The target is general odorant-binding protein 83a-like, from Microplitis.

Target sequence: MMCNIYTIAFATFFIMSINFFHTEGLLKIEQVENMMKPMGKSCAAKTGLTPELQEAHKNRDFVDDEKLKCYIYCICKMTKMLDKDNNVNLDSVRKQLRAVLPEDLAEKSIKAHEECTAKVTTKESCELAYQYAICFHGIVPDLYFFP

Starting binder: GEDDEEELIRLIVEAIRKLSSEGDSEETRSERKELKLLIIWADFVLNNDDDDREEAIEILIEMAEKFLEQ

Here is the predicted structure of the unmutated complex.
Amino acid sequence: MMCNIYTIAFATFFIMSINFFHTEGLLKIEQVENMMKPMGKSCAAKTGLTPELQEAHKNRDFVDDEKLKCYIYCICKMTKMLDKDNNVNLDSVRKQLRAVLPEDLAEKSIKAHEECTAKVTTKESCELAYQYAICFHGIVPDLYFFP
Amino acid sequence: GEDDEEELIRLIVEAIRKLSSEGDSEETRSERKELKLLIIWADFVLNNDDDDREEAIEILIEMAEKFLEQ
Repeated sequence: MMCNIYTIAFATFFIMSINFFHTEGLLKIEQVENMMKPMGKSCAAKTGLTPELQEAHKNRDFVDDEKLKCYIYCICKMTKMLDKDNNVNLDSVRKQLRAVLPEDLAEKSIKAHEECTAKVTTKESCELAYQYAICFHGIVPDLYFFP
Repeated sequence: GEDDEEELIRLIVEAIRKLSSEGDSEETRSERKELKLLIIWADFVLNNDDDDREEAIEILIEMAEKFLEQ
């Protein structure tokens, strides 16, 4: 009896904590982009991304340059979107998106990820990430968060 | 290394303690969602054994430090 009461109270507290994050606590695109800035800084340094390519990418101009392609790949690896074999980890993607976006935007983004996973057939690291980013941005440009 | 893993965990625990001591406002709700994403990323990185693991941990440490500074 008492254990059931504490179990119910704990479950209620956990549920209220989840709802507490849902009321007005939407992460905006800008907030997610800002959180990713350290990752963007590290990947830009690793790949030699130039200021010109960085500015083009910020404007979503996907310049056909190996440095940009490898920059996008670096971010894909750091976010665990790609596993060690360059397969898209859709379970990782779904878990991350459902944690931070409202349900309708998360499912829209997940559908675009599923479509691009099916469409992009190359397994070459940087080229894969590049084609995937173009595909994803083409479907849901407002949900492309890479810095 | 193991020192970086311990540092990341320490920073996450500190972030949880900080947010647990704050009241309920629109700003603190947004901060809790940021922390939730950080925890999810940390969980994936710490439980996956791939060749970029150590670099990912260093990035997460920087993210956690920035979170605590705001």

Every structure and binding outcome here is a computer prediction, not a measurement.

The first design combines K36E in the binder's helix 2 with I59S in helix 3. Lys36 rests against target Ala99, and Ile59 against target Met39, Ser42 and Met78. The pair appears beneficial to predicted binding and becomes the parent sequence, the base for further mutations. Glu36 keeps Ala99 and adds target Ile15, Ser59 keeps only Met39, and binder Trp41 now reaches target Met36 and Met39. A smaller residue at 59 may let the helices settle differently, though either mutation could be responsible.

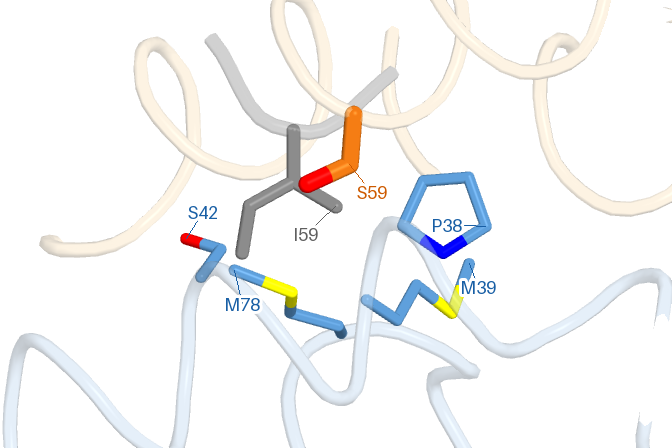
I59S near target Pro38, Met39, Ser42 and Met78, with the old side chain gray, the new one orange and target residues blue. Only one of the repeated predictions is pictured each time, with dashes for its possible hydrogen bonds; some don't hold up in repeat predictions, and the text doesn't count them.

E55D shortens a helix 3 glutamate that lies against target Lys46 and forms a salt bridge with it. The variant is predicted to bind more strongly than the parent sequence, and replaces it. Asp55 preserves the bridge, while binder Ser59 picks up target Pro38. The shorter acid may hold the same charge pair with less flexibility to give up.

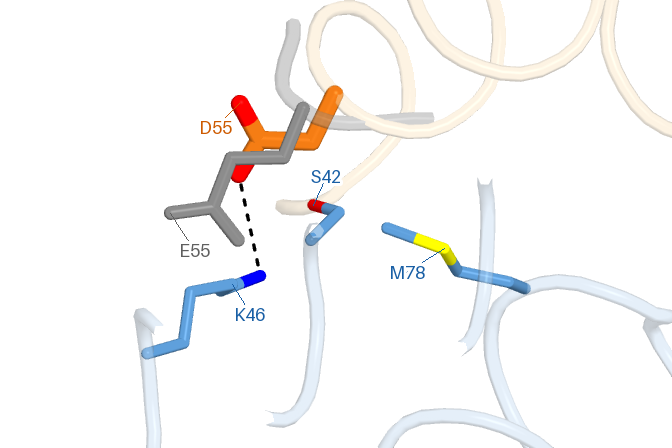
E55D beside target Ser42, Lys46 and Met78.

Next is E34F, in helix 2, where glutamate leans on target Leu27 and Met35. The predicted hold on the target is far looser. No reliable bound arrangement emerges, so there are no new contacts to read. Those greasy neighbors might seem to invite a ring, but perhaps it is too bulky here.

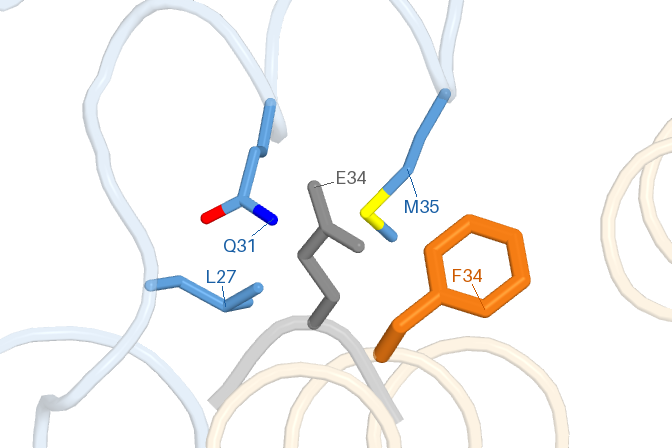
E34F beside target Leu27, Gln31 and Met35.

L37F and F44D both alter helix 2. Leu37 touches target Met35, Gln96 and Val100, and Phe44 touches target Lys80 and Ser92. This sequence is predicted to bind more loosely. Phe37 loses Gln96, while Asp44 hydrogen-bonds to Ser92 and Gln96 and pairs with target Lys95. Binder Trp41 loses its own hydrogen bond to Gln96. Polar bonds must compete with water, so they may be poor compensation for a hydrophobic ring.

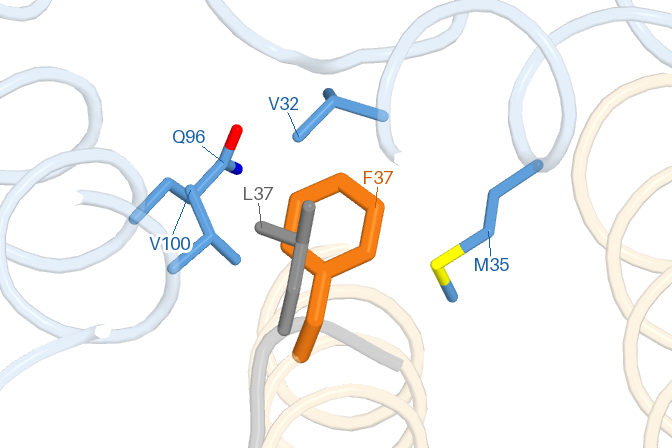
L37F among target Val32, Met35, Gln96 and Val100.

E62K reverses a charge in helix 3, where Glu62 sits against target Pro38 and makes a salt bridge with target Lys41. The modelled interface binds worse. Lys62 still touches Pro38, but the bridge is gone, and facing one lysine with another probably adds repulsion.

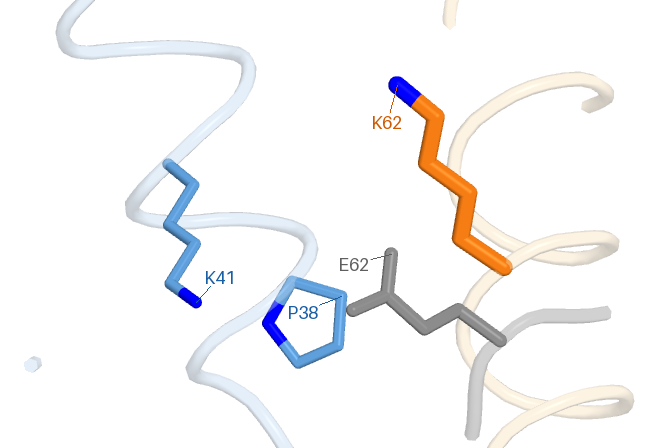
E62K beside target Pro38 and Lys41.

W41I comes paired with D43V, both in helix 2. Trp41 covers target Met36, Met39, Thr79 and Gln96, hydrogen-bonding to the last, while Asp43 has no consistent partner. The predicted complex seems much more loosely bound. Ile41 keeps only its packing against Met36 and Gln96, and Val43 meets target Ala11 and Ile15. The cost could come from the lost ring or from valine, which removes a charge and suits helices poorly.

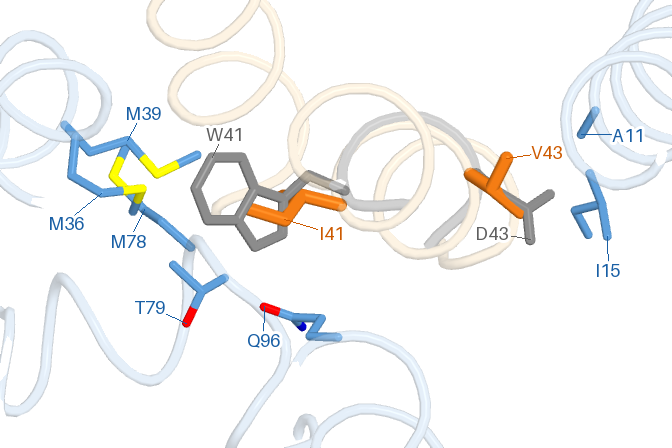
W41I and D43V with target Ala11, Ile15, Met36, Met39, Thr79 and Gln96.

E36N changes the helix 2 residue resting on target Ala99, and L60T changes a helix 3 leucine that only grazes target Met39. Together they appear highly detrimental to predicted binding. The model cannot place the binder with confidence. Asparagine and threonine are both weaker helix formers than the residues they replace, so the binder's own structure may suffer.

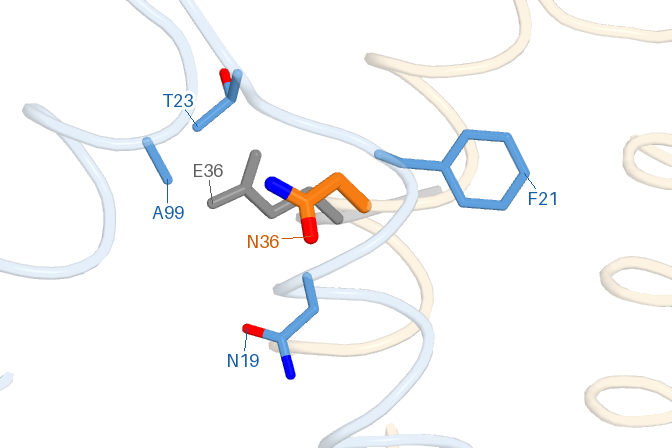
E36N near target Asn19, Phe21, Thr23 and Ala99.

R29Y and S30L are neighbors in helix 2. Arg29 brushes target Thr23, and Ser30 hydrogen-bonds to target Gln31. The variant is expected to bind less strongly than the parent sequence. Tyr29 spreads over the target loop at His22, Glu24 and Gly25, with hydrogen bonds to the backbone of Thr23 and Gly25, and Leu30 meets target Leu26. These additions may not repay the lost bond to Gln31.

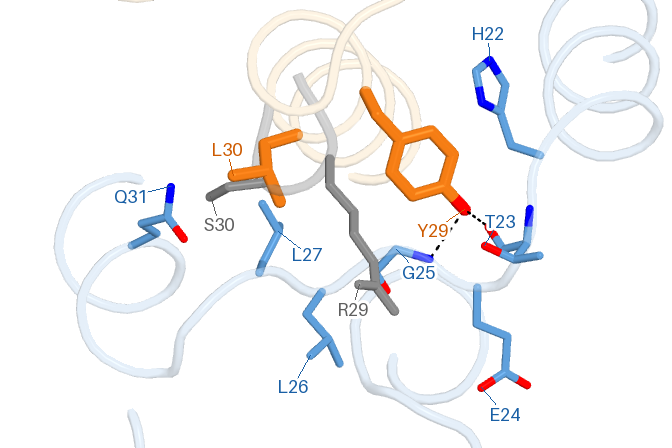
R29Y and S30L along target His22 to Leu27 and Gln31.

E62D keeps the charge but shortens the helix 3 side chain that contacts target Pro38 and Lys41. The computed grip on the target is looser. Asp62 retains Pro38 without bridging to Lys41, suggesting that reach matters here as well as charge.

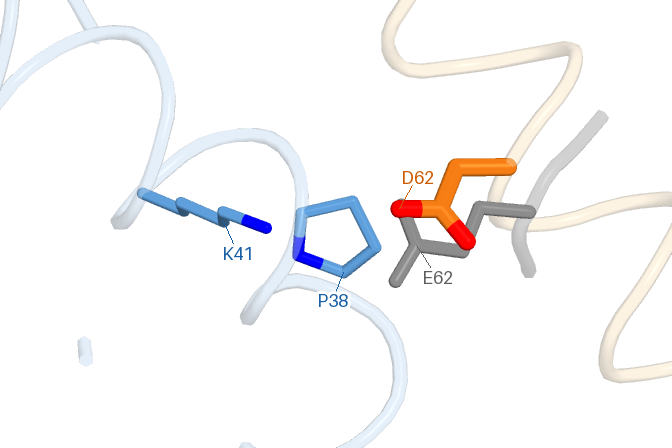
E62D beside target Pro38 and Lys41.

E34Q and E62S neutralize two binder glutamates, the first lying on target Leu27 and Met35, the second on target Pro38 and Lys41. This sequence binds more loosely in the model. Gln34 keeps both neighbors, but Ser62 cannot make the salt bridge, and helix 2 loses contacts with target Lys95, Gln96 and Ala99. The missing bridge fits the other results at 62, although Gln34 may contribute.

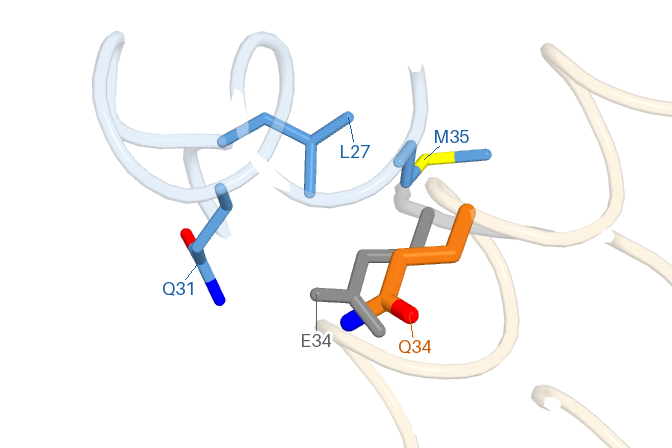
E34Q beside target Leu27, Gln31 and Met35.

E36M and I40M put methionines one turn apart on helix 2, where Glu36 touches target Ala99 and Ile40 touches target Lys95. The interface is predicted to bind worse. Met36 keeps Ala99, and Met40 spans Lys95, Gln96 and Ala99 on the target. Farther along, however, binder Asp52 loses its salt bridge to target Lys80, which may outweigh the extra packing.

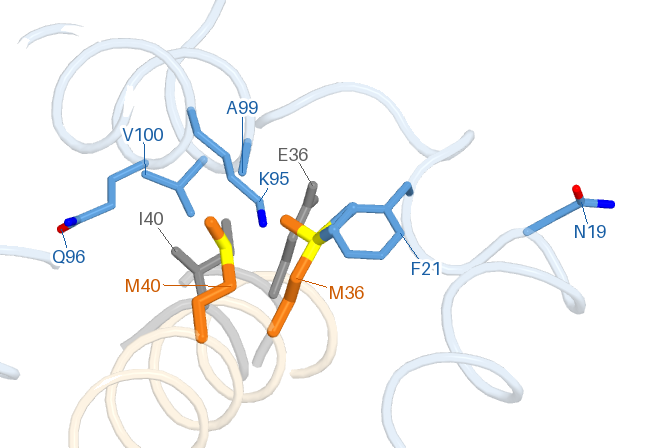
E36M and I40M near target Lys95, Gln96, Ala99 and Val100.

R32K swaps a helix 2 arginine that skims target Phe21, while S59A changes the helix 3 serine against target Pro38 and Met39. The modelled complex seems more tightly bound, and this becomes the parent sequence. Lys32 only brushes target Thr23, Ala59 keeps both of serine's neighbors, and binder Phe44 gains target Gln96. Alanine plausibly suits this nonpolar patch and steadies the helix, but its effect is not separated from that of R32K.

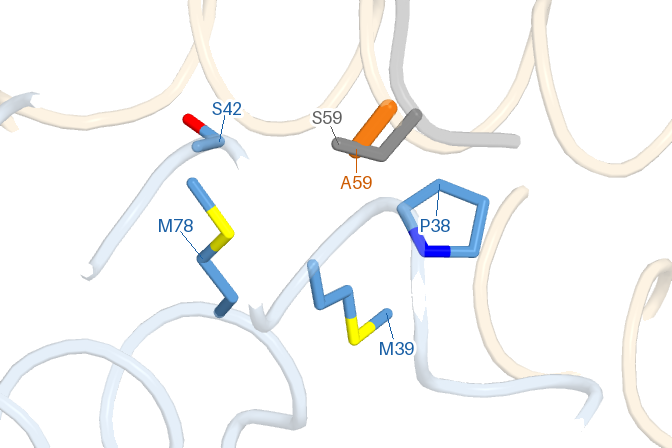
S59A near target Pro38, Met39, Ser42 and Met78.

F44L and M63K follow. Phe44, in helix 2, lies among target Lys80, Ser92, Lys95 and Gln96, and Met63, in helix 3, covers target Pro38 and Met39. The combination appears strongly detrimental to predicted binding. Leu44 loses Ser92 and Lys95, and Lys63 trades Met39 for target Met35. Reduced coverage at 44 and a charge on a hydrophobic patch are both plausible causes.

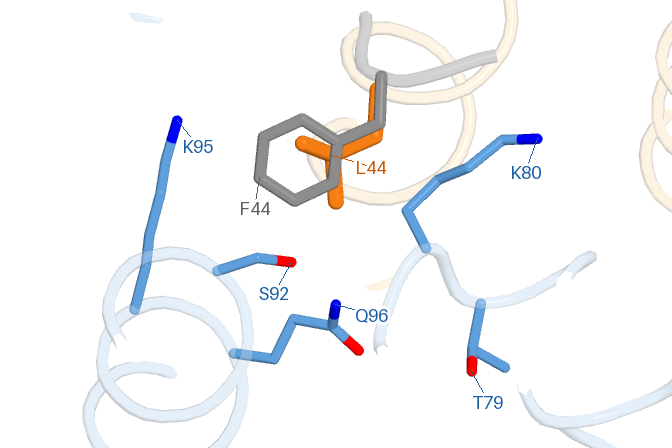
F44L among target Thr79, Lys80, Ser92, Lys95 and Gln96.

E62R puts arginine in place of the helix 3 glutamate that touches target Pro38 and pairs with target Lys41. The variant is predicted to bind less strongly than the parent sequence. Arg62 keeps Pro38 and loses the bridge, as lysine, aspartate and serine did. That shared loss is the simplest explanation for all four.

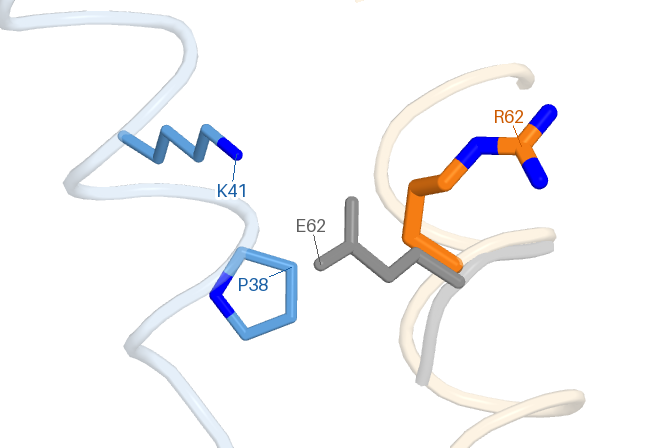
E62R beside target Pro38 and Lys41.

D55T and K66P both fall in helix 3, where Asp55 pairs with target Lys46 and Lys66 makes glancing contact with target Pro38. The predicted hold is far looser. Thr55 touches target Met78 instead, and Pro66 has no lasting contact. Binder Asp52 switches to Lys46, giving up target Lys80 and its hydrogen bond to the Met78 backbone. Both this reshuffling and proline's tendency to break helices could be costly.

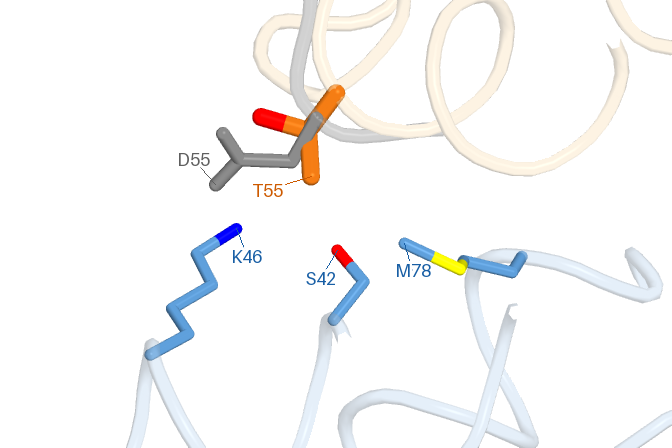
D55T near target Ser42, Lys46 and Met78.

E34Y and L37Y introduce tyrosines into helix 2. Glu34 touches target Leu27 and Met35, and Leu37 touches target Met35 and Val100. The sequence is computed to bind much more loosely. Tyr34 loses Leu27, and Tyr37 hydrogen-bonds to target Gln96, while binder Trp41 loses both its bond to Gln96 and its contact with target Met36. Crowding is a possible cause, consistent with the result for E34F alone.

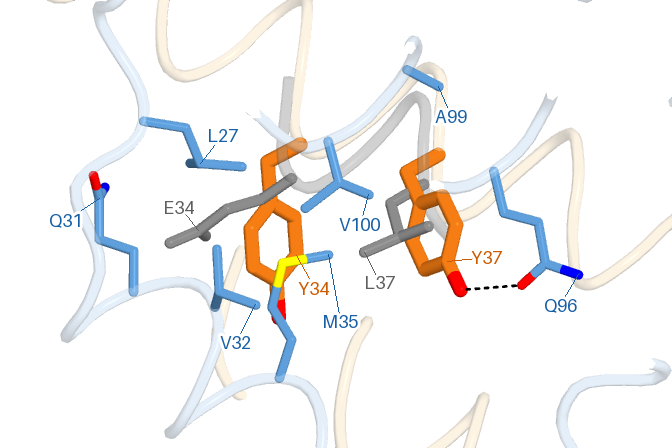
E34Y and L37Y near target Leu27, Met35, Gln96 and Val100.

L19H alters a helix 1 leucine with no regular target contact, and L60Y alters the helix 3 leucine at the edge of target Met39. The interface is predicted to bind far worse, and no dependable complex is found. Since neither leucine does much at the interface, they may instead support the binder's fold. Both designs that change Leu60 end this way, though each carries a second mutation.

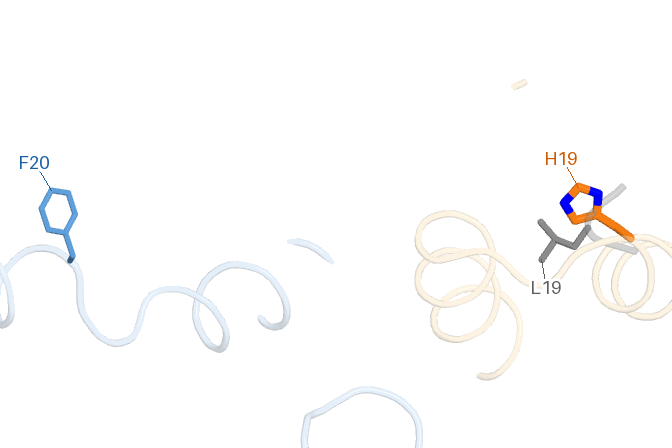
L19H near target Phe20.

W41I returns, this time with K66M. In helix 2, Trp41 contacts target Met36, Met39 and Thr79 and hydrogen-bonds to target Gln96, while in helix 3, Lys66 just reaches target Pro38. The predicted complex seems more tightly bound, giving a new parent sequence. Ile41 sits against Met36 and Gln96, and Met66 settles onto Pro38. Binder Leu60 and Met63 gain target Met39 and Met35 respectively, so helix 3 may be packing more closely. Tryptophan is evidently dispensable here, which casts suspicion on D43V in the earlier pairing, although the parent sequence has also changed since then.

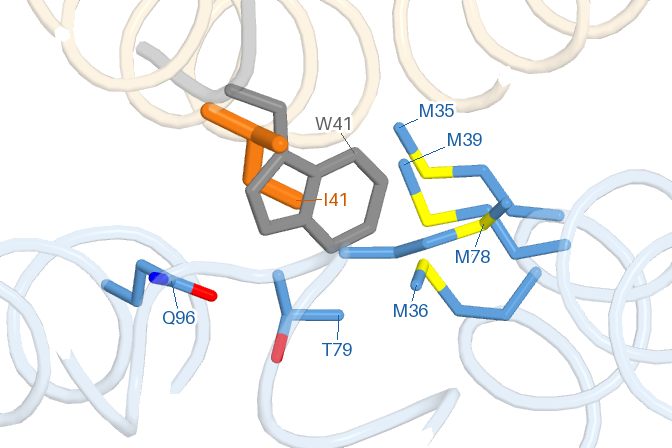
W41I among target Met35, Met36, Met39, Met78, Thr79 and Gln96.

V13N changes a helix 1 valine with no stable target partner, and L37F enlarges the helix 2 leucine against target Met35, Gln96 and Val100. The pair appears inconsequential for predicted binding, so the parent sequence stays. Asn13 finds no partner either. Phe37 adds target Val32 and Met36, but binder Ile41 loses Met36, so the ring may largely take over its neighbor's job. This tolerance hints that F44D was the costlier half of the earlier L37F design.

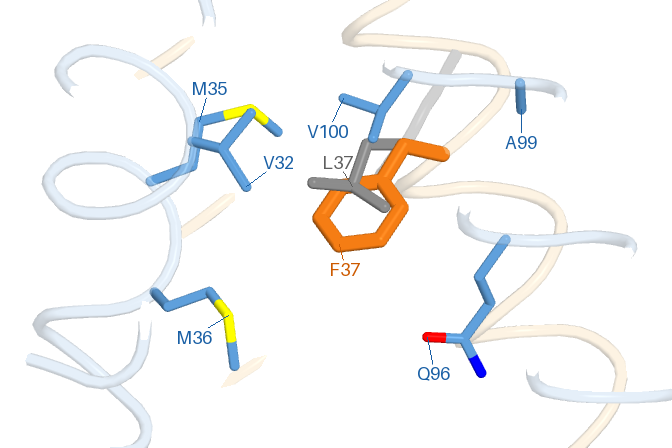
L37F among target Val32, Met35, Met36, Gln96, Ala99 and Val100.

The best design overall is the one that introduced W41I and K66M. It carries R32K, K36E, W41I, E55D, I59A and K66M relative to the start, and is predicted to bind far better, with a confidently modelled interface.

Final binder: GEDDEEELIRLIVEAIRKLSSEGDSEETRSEKKELELLIIIADFVLNNDDDDREDAIEALIEMAEMFLEQ

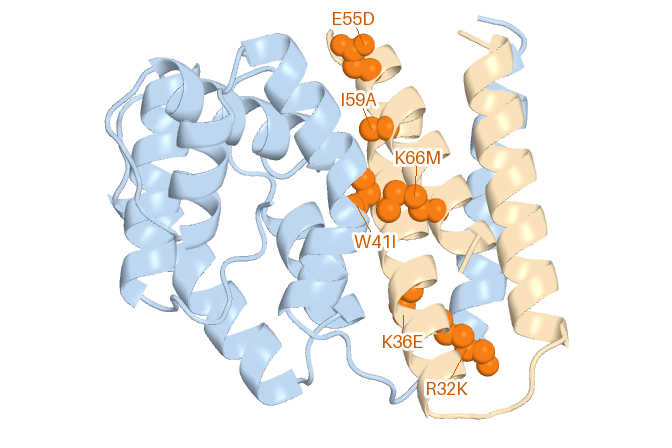
The whole final complex, with the target pale blue, the binder pale orange and side chains that differ from the start as orange spheres.

For this target, the predictions favor a hydrophobic center flanked by well-placed acids. On the binder's helix 2, Leu37 and Ile41 cover target Met35, Met36, Gln96 and Val100, while Phe44 lies against target Lys80, Ser92 and Lys95. Moderate aliphatic side chains suffice at 37 and 41, and the ring at 44 seems worth keeping. On helix 3, a small Ala59 with Leu60, Met63 and Met66 suits the nonpolar surface around target Pro38 and Met39.

Around the edge, the predictions favor binder Asp50 and Asp52 facing target Lys80, Asp55 facing target Lys46, and Glu62 facing target Lys41. Single mutations give the clearest evidence, and they show that length matters: aspartate is preferred at 55, but glutamate at 62. The best design also keeps glutamates at 34 and 36, and the hydrogen bond from its Ser30 to target Gln31.

The predictions argue against an aromatic ring at binder position 34 and a positive or shortened side chain at 62. With less certainty, because these mutations came in pairs, they also discourage replacing Leu60, or placing valine at 43, lysine at 63 or proline at 66. Extra contacts alone are a poor guide, as several designs gain them while losing an existing hydrogen bond or salt bridge, and are predicted to bind worse.